# A helical minibinder on a pentatricopeptide repeat protein

The binder covers a mostly helical surface, edged by loops, near the N-terminus of the target sequence, which comes from a pentatricopeptide repeat-containing protein of Pentapetalae. The surface mixes aliphatic and aromatic side chains with polar and charged ones. All structures and binding changes here come from a prediction model, with nothing measured in the lab.

Target: MAKDMNKGGFELESSTYDALISACIGLKSIRGVKRVFSYMSSNGFELDLYMRNRVLLMHVKCGMMIDARRLFVEMPEKNLVSWNMIIGGLVDSSDYAEVFRLFYIMWEESLDGGSRTFAMMIQASAGLGHIFVGRQLHT

Starting binder, 84 residues: SRSEKVEEIRKLMEELRKEMDRRSGFSKDVRELLTIIESLFEEMAEDERASDKDFDDVLKILKKLVKRANFAKDFDELEAARAA

This is the structural model for those sequences.
């Protein structure tokens, strides 16, 4: 059987995108995230749930939470990993009210919360408690 | 060592850029990928946060691109011979 290649074509494997994403995360490179995501979007590469989670993660880890929330909403399918990534990012940015809002949606969609989700909800509750106590002490 | 990896990466990027500029058989997407890698590598070379794994991953991607460039070259040569 002849090894026919479409003339000069090179199709990227998910492992190549995975490596680029890992580099962006390690560098905390917002510039890198924008370039890598733009490249993935313009190439018509169909993203499965795993790769959509990797894209979400690189935005979250680089603190790009506005984009991360948009990407999360646009995902046609989400799993526990997806939810924990976005909630974890909101906890890290101290957006505790949004953490509870998303947890409620997750619960309404009958997703099984894991121990990691529960731990993050405890963190958010403690964080809200600290904020309220601090404000009362300044009255 | 890290300095040996950095130098190997620079050499491969230079070779790939020359080959891609010389040949028309590389798609726009592959050329853009090399541009992205060149940009990330510039950040990596200036940033102590870049890990040895990051350099290993970049090197792995570049070696894949070299293999694809060599395979594309071999394919073009086979097509030219077949058409004769």
């Amino acid at each position: 059987m002849a090894k026919d290649m479409n003339k000069g074509g090179f199709e990227l494997e998910s492992s190549t995108y995975d490596a680029l994403i890992s580099a962006c995360i390690g560098l905390k490179s917002i510039r890198g995230v924008k370039r890598v995501f733009s490249y993935m979007s313009s190439n018509g590469f169909e993203l499965d749930l795993y790769m959509r989670n990797r894209v979400l993660l690189m935005h979250v880890k680089c603190g790009m939470m506005i984009d991360a929330r948009r990407l999360f909403v646009e995902m046609p399918e989400k799993n526990l990993v997806s939810w924990n990534m976005i909630i974890g990012g909101l906890v890290d940015s101290s957006d505790y009210a949004e953490v509870f809002r998303l947890f409620y949606i997750m619960w309404e969609e009958s997703l099984d919360g894991g121990s990691r989700t529960f731990a993050m909800m405890i963190q958010a509750s403690a964080g809200l408690g600290h904020i309220f106590v601090g404000r009362q002490l300044h009255t | 060592s890290r300095s040996e990896k950095v130098e190997e990466i620079r050499k491969l990027m230079e070779e790939l850029r020359k080959e891609m500029d010389r040949r028309s058989g590389f798609s726009k997407d592959v050329r853009e990928l090399l541009t992205i890698i060149e940009s990330l590598f510039e950040e990596m070379a200036e940033d102590e946060r870049a890990s040895d794994k990051d350099f290993d991953d970049v090197l792995k991607i570049l070696k894949k691109l070299v293999k694809r460039a060599n395979f594309a070259k071999d394919f073009d040569e086979l097509e030219a011979a077949r058409a004769a």

Every mutation is in the binder. Each trial is compared with the baseline, the best design so far, which changes only when a variant outranks it.

## Helix 3 and the end of helix 2

What do I61T and R68T do together? The variant is a far poorer predicted binder, and the model cannot place it reliably. In helix 3, I61 rests against target T16, A19 and L20, while R68 lies against target F10. Threonine offers less nonpolar surface than either, which may weaken both contacts, but the mutations cannot be judged separately.

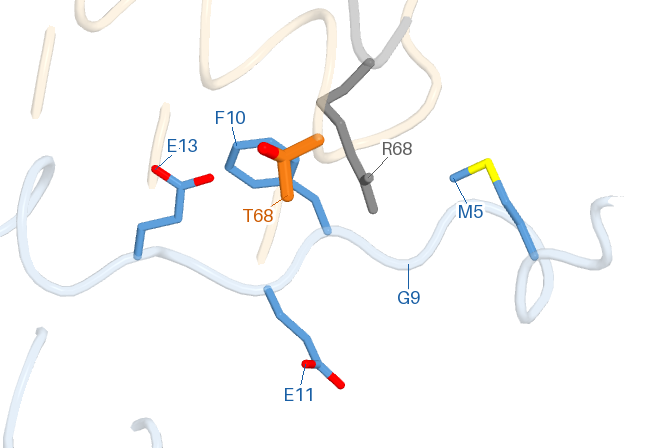
R68T overlaid on the baseline pose near target F10, E11 and E13, with the old side chain gray, the new one orange and target residues blue. Throughout, dashed lines are the polar contacts of just the one model drawn; the text goes by what most predictions agree on, which may be fewer bonds.

How does M44N fare? It ranks far lower, with no dependable pose. M44, late in helix 2, lies against target L27. Asparagine is shorter and polar, so it probably makes a poor cover for that leucine.

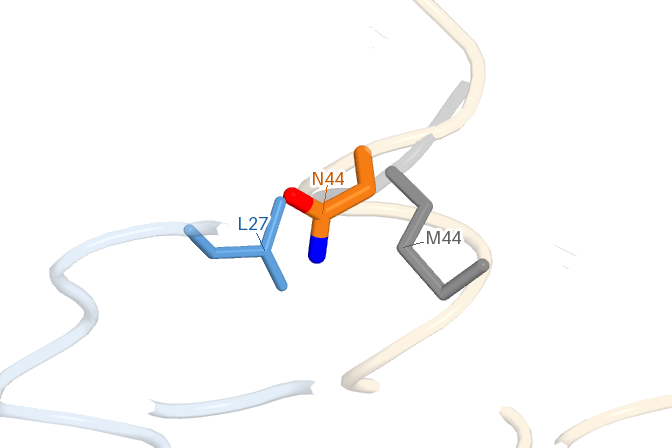
M44N overlaid on the baseline pose beside target L27.

What is the effect of A72L? It is expected to help, and it enters the baseline. Neither residue at this helix 3 position keeps a steady hold on the target, so the contacts do not explain the gain.

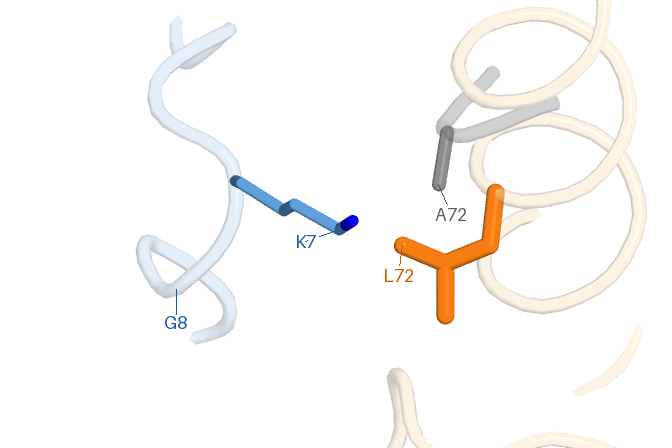
A72L with target K7 and G8.

## Around target Y39 and L27

What happens with D29R and D54T? The pair is computed to be favorable, and both are carried forward. In helix 2, D29 touches target N43 and makes a backbone hydrogen bond to Y39. R29 keeps these, lies against Y39, and adds hydrogen bonds to its backbone and to S42. In helix 3, D54 only grazes target S22 and A23, whereas T54 settles against A23 and L27.

Arginine's reach and threonine's methyl group plausibly suit these sites, though neither earns the credit alone. Elsewhere, binder L33 gains target L20 and binder L40 gains L27, while binder D47 and R49 loosen from L27 and binder S39 loses its hydrogen bond to R35.

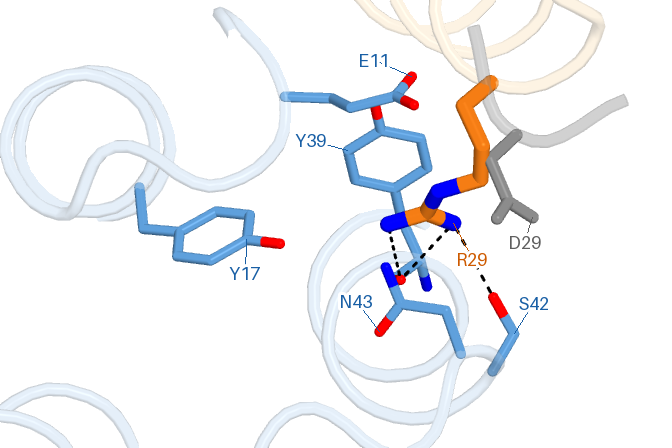
D29R with target Y17, Y39, S42 and N43.

Does D47Q change the ranking? It ranks about the same and is not kept. D47, in a loop, brushes target L27, and the longer glutamine hydrogen-bonds to that residue's backbone. Binder S39 also regains its bond to target R35. Added hydrogen bonds evidently need not improve a prediction.

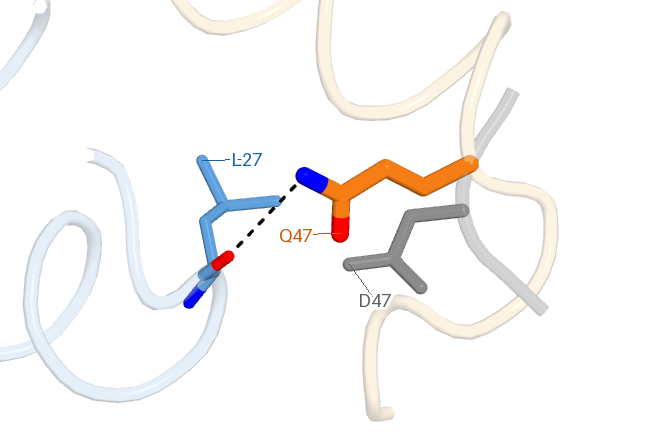
D47Q beside target L27.

What comes of combining R29V, L40K, K53R and L65Y? By the model, this variant is much less likely to bind, and its placement is uncertain. Valine cannot make R29's side-chain hydrogen bonds, and L40K brings a charge to the nonpolar contact with target L27. Either could matter. K53 only skims target S22 and L65 has no steady contact in this baseline, but their mutations cannot be cleared.

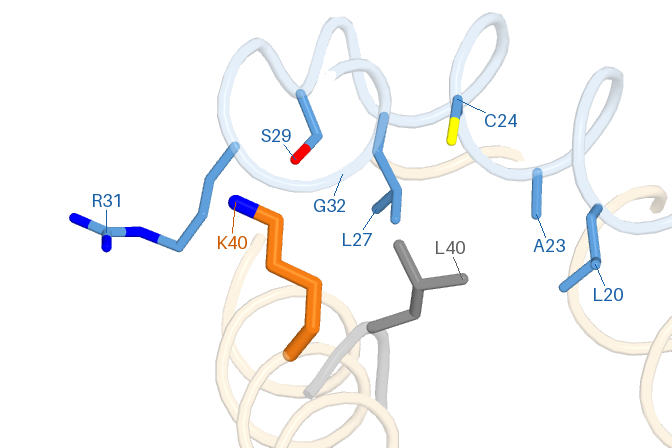
L40K overlaid on the baseline pose near target L20, A23, C24 and L27.

## Along helices 2 and 3

How does L33I compare? It is a much poorer predicted binder. L33, in helix 2, spans target L20 and Y39, but isoleucine retains only Y39. Binder R29 also trades its hydrogen bonds to target Y39 and S42 for one to N43. These side chains are isomers, so shape probably matters: isoleucine branches closer to the backbone.

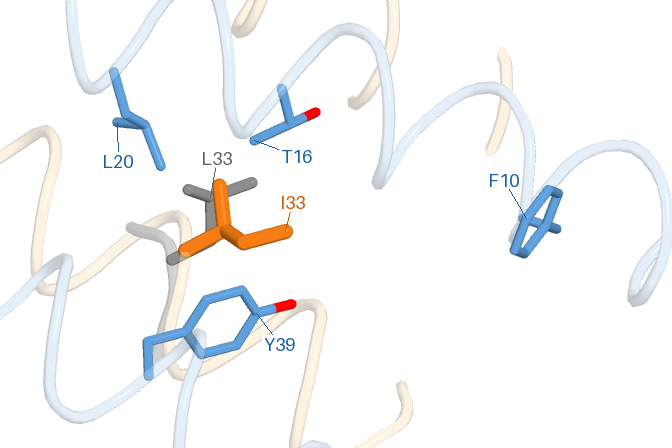
L33I with target F10, L20 and Y39.

What do V30S, S39Y, E43A and T54Y do as a set? They are expected to hurt greatly, and no trustworthy pose emerges. E43A removes the group that hydrogen-bonds to target S29. Bulky tyrosines replace S39, against target R35, and T54, against A23 and L27, and may crowd those sites. V30 has no steady contact to lose. The cause remains unresolved.

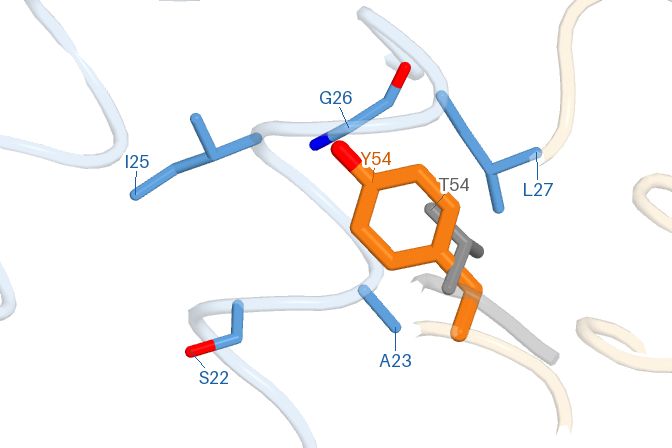
T54Y with target S22, A23, G26 and L27.

How does L33Q rank? It falls far below the baseline, and the model finds no convincing placement. Glutamine has enough length, but its polar amide is probably ill suited to the space between target L20 and Y39.

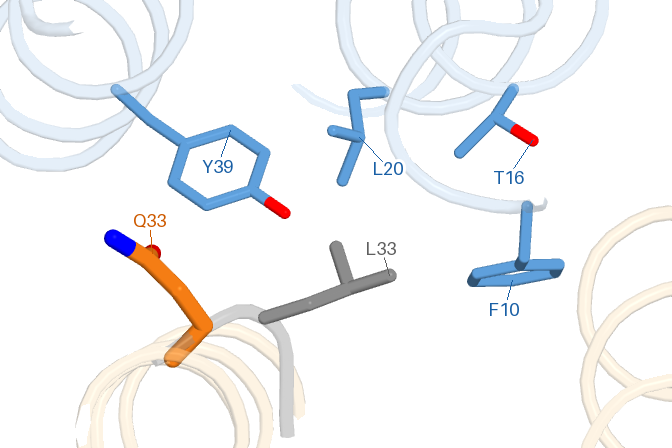
L33Q overlaid on the baseline pose near target F10, L20 and Y39.

What follows from T35Y, E43R, T54H and D57M? The set is computed to be strongly unfavorable. In the baseline, E43 bonds to target S29, T54 meets A23 and L27, and T35 and D57 sit loosely by R35 and A19, respectively. The variant lands elsewhere, with Y35 on target V133, R43 on Y96, H54 on A97 and M57 on R101. These contacts belong to a lower-ranked pose and offer little guidance.

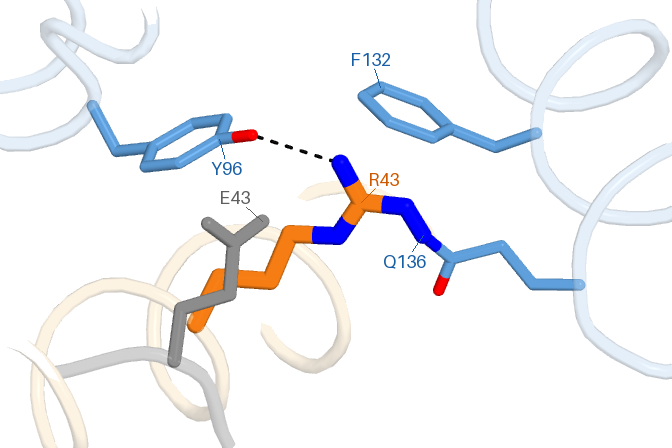
E43R near target Y96, F132 and Q136, with the baseline binder overlaid on the new pose.

What about L33A, L65I, A69V and D76A? Together they rank far lower, and the pose shifts. A33 keeps target Y39 but loses L20, while the three helix 3 positions lack steady contacts before and after. Shortening L33 is a plausible cause given the other trials there, although it is not isolated here.

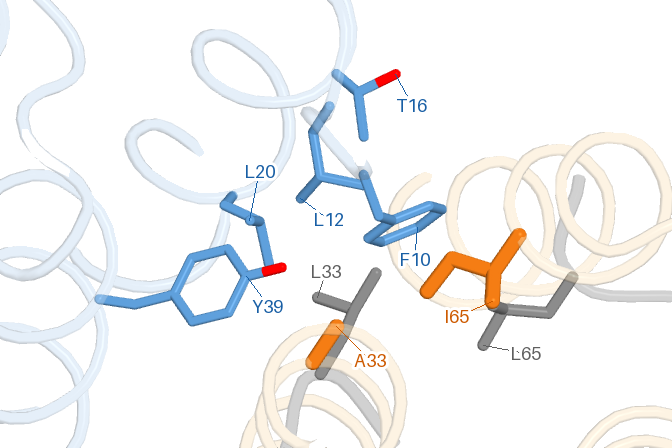
L33A and L65I with target F10, L20 and Y39.

What does K64W do? It makes a poorer predicted binder. K64, in helix 3, forms a salt bridge with target E13 and a hydrogen bond to S15. Tryptophan gives up both and leans on L12, while binder S39 goes from resting on target R35 to hydrogen-bonding with it. The lost polar contacts or the ring's bulk could be responsible.

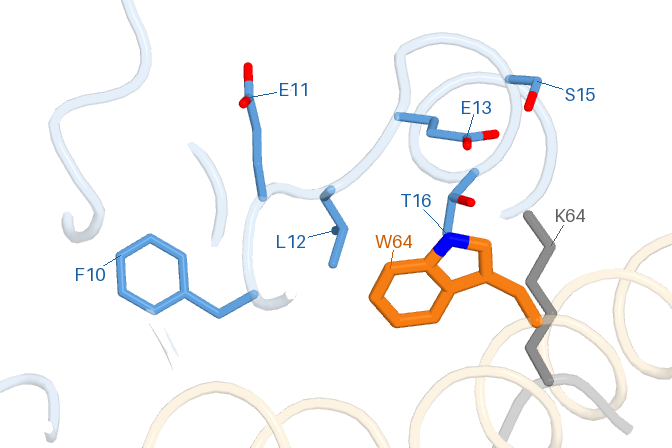
K64W with target L12, E13 and S15.

How does the model respond to V30I? It rates the variant much less likely to bind. V30, in helix 2, has no steady target contact, yet I30 appears in a different pose against target F103, M106, W107 and S110. The original contacts do not explain why one extra methylene has this effect.

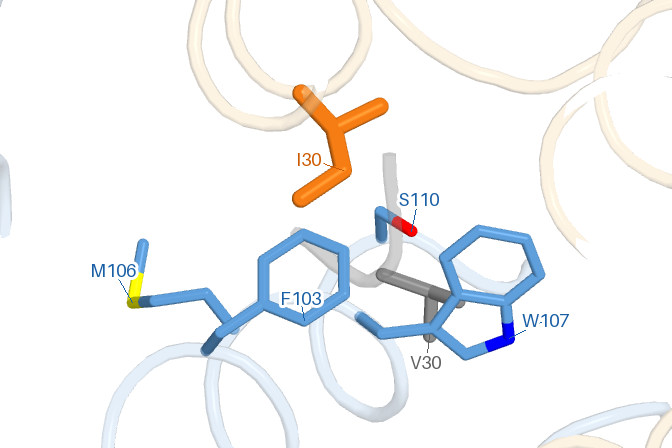
V30I with target F103, M106, W107 and S110, with the baseline binder overlaid on the new pose.

What is the result of L33V? It is computed to be very unfavorable. Like isoleucine, valine keeps target Y39 and loses L20, and binder R29 again loses hydrogen bonds to the Y39 backbone and S42. Taken together, the variants suggest that position 33 needs both leucine's reach and its nonpolar character.

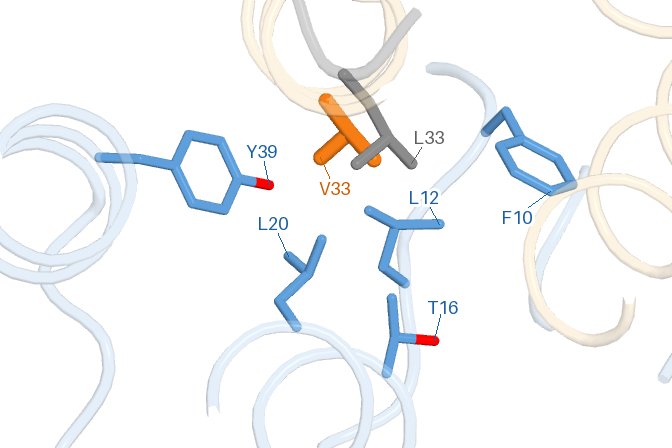
L33V with target F10, L20 and Y39.

## Helix 3 and the polar edges

Where does K60F rank? It ranks higher and joins the baseline. K60 has no steady target contact, whereas phenylalanine lies against target S15 and A19. Their small side chains probably leave room for a ring to cover the helix surface. The gain comes even though binder K64 loses its hydrogen bond to S15.

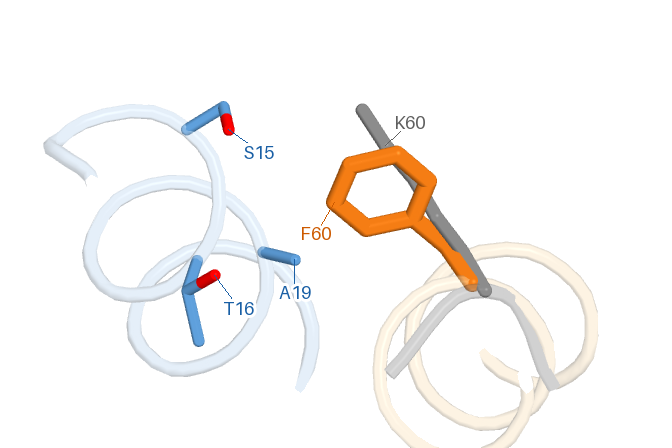
K60F with target S15, T16 and A19.

What difference does K64Q make? The ranking is essentially unchanged, so the baseline keeps lysine. The salt bridge with target E13 gives way to glancing contact with E13 and T16, and binder R29 loses a hydrogen bond to target Y17. The bridge seems dispensable in this baseline, which points toward bulk or shape as tryptophan's earlier problem.

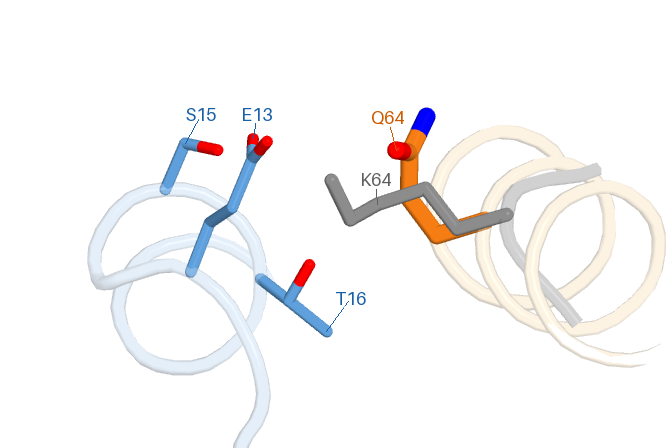
K64Q with target E13, S15 and T16.

What happens with F75M? The design is a far poorer predicted binder and adopts another pose. Neither side chain at this helix 3 position holds steady contact with the target. F75 might support the binder's own fold, but the contacts cannot say.

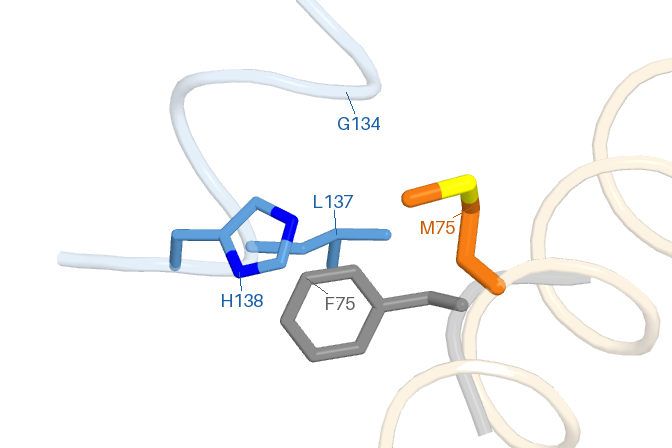
F75M near target G134, L137 and H138, with the baseline binder overlaid on the new pose.

How do T35S, S39D, I61A and K64Q fare together? The variant is more likely to bind, by the model, and all four are kept. T35 only grazes target R35, whereas S35 hydrogen-bonds to it. S39 rests against R35, whereas D39 forms salt bridges with target R31 and R35, a natural match of charges.

On helix 3, A61 retains target L20 but gives up T16 and A19, and Q64 exchanges the E13 salt bridge for contact with T16. Binder L33 moves from target L20 to F10, and R29 loses its bond to Y17. The new salt bridges are an appealing explanation, but only K64Q has been tested alone, with little effect.

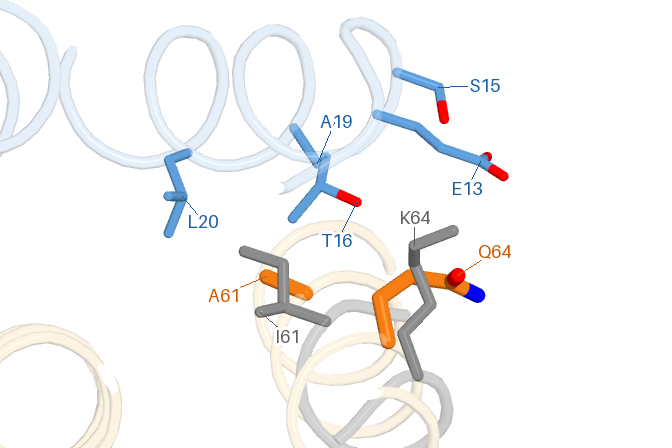
I61A and K64Q with target E13, T16, A19 and L20.

## The whole interface

The best design overall carries D29R, T35S, S39D, D54T, K60F, I61A, K64Q and A72L. It ranks far above the start, and the model is confident in its interface.

Final binder: SRSEKVEEIRKLMEELRKEMDRRSGFSKRVRELLSIIEDLFEEMAEDERASDKTFDDVLFALKQLVKRANFLKDFDELEAARAA

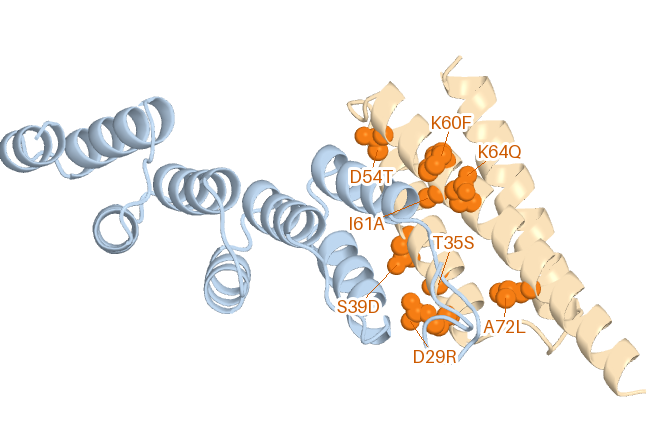
The final complex, with the target pale blue, the binder pale orange and side chains that differ from the start as orange spheres.

The predictions favor nonpolar cover over the target's hydrophobic patches. Single mutations support leucine at binder position 33, finally against target F10 and Y39, methionine over asparagine at 44 against L27, and phenylalanine at 60 over S15 and A19. Binder L40 and T54 also cover L27, I36 meets R35 and Y39, and V30, L65 and R68 gather around F10.

At the polar edges, the favored design has arginine at 29 for target Y39, S42 and N43, serine at 35 and aspartate at 39 for the target's arginines, and glutamate at 43 for S29. These choices, like alanine at 61, are tested only in combinations. Position 64 accepts lysine or glutamine.

The predictions argue against shorter, beta-branched or polar replacements at 33, asparagine at 44, tryptophan at 64 and isoleucine at 30. They also favor keeping L72 and F75, although neither steadily touches the target.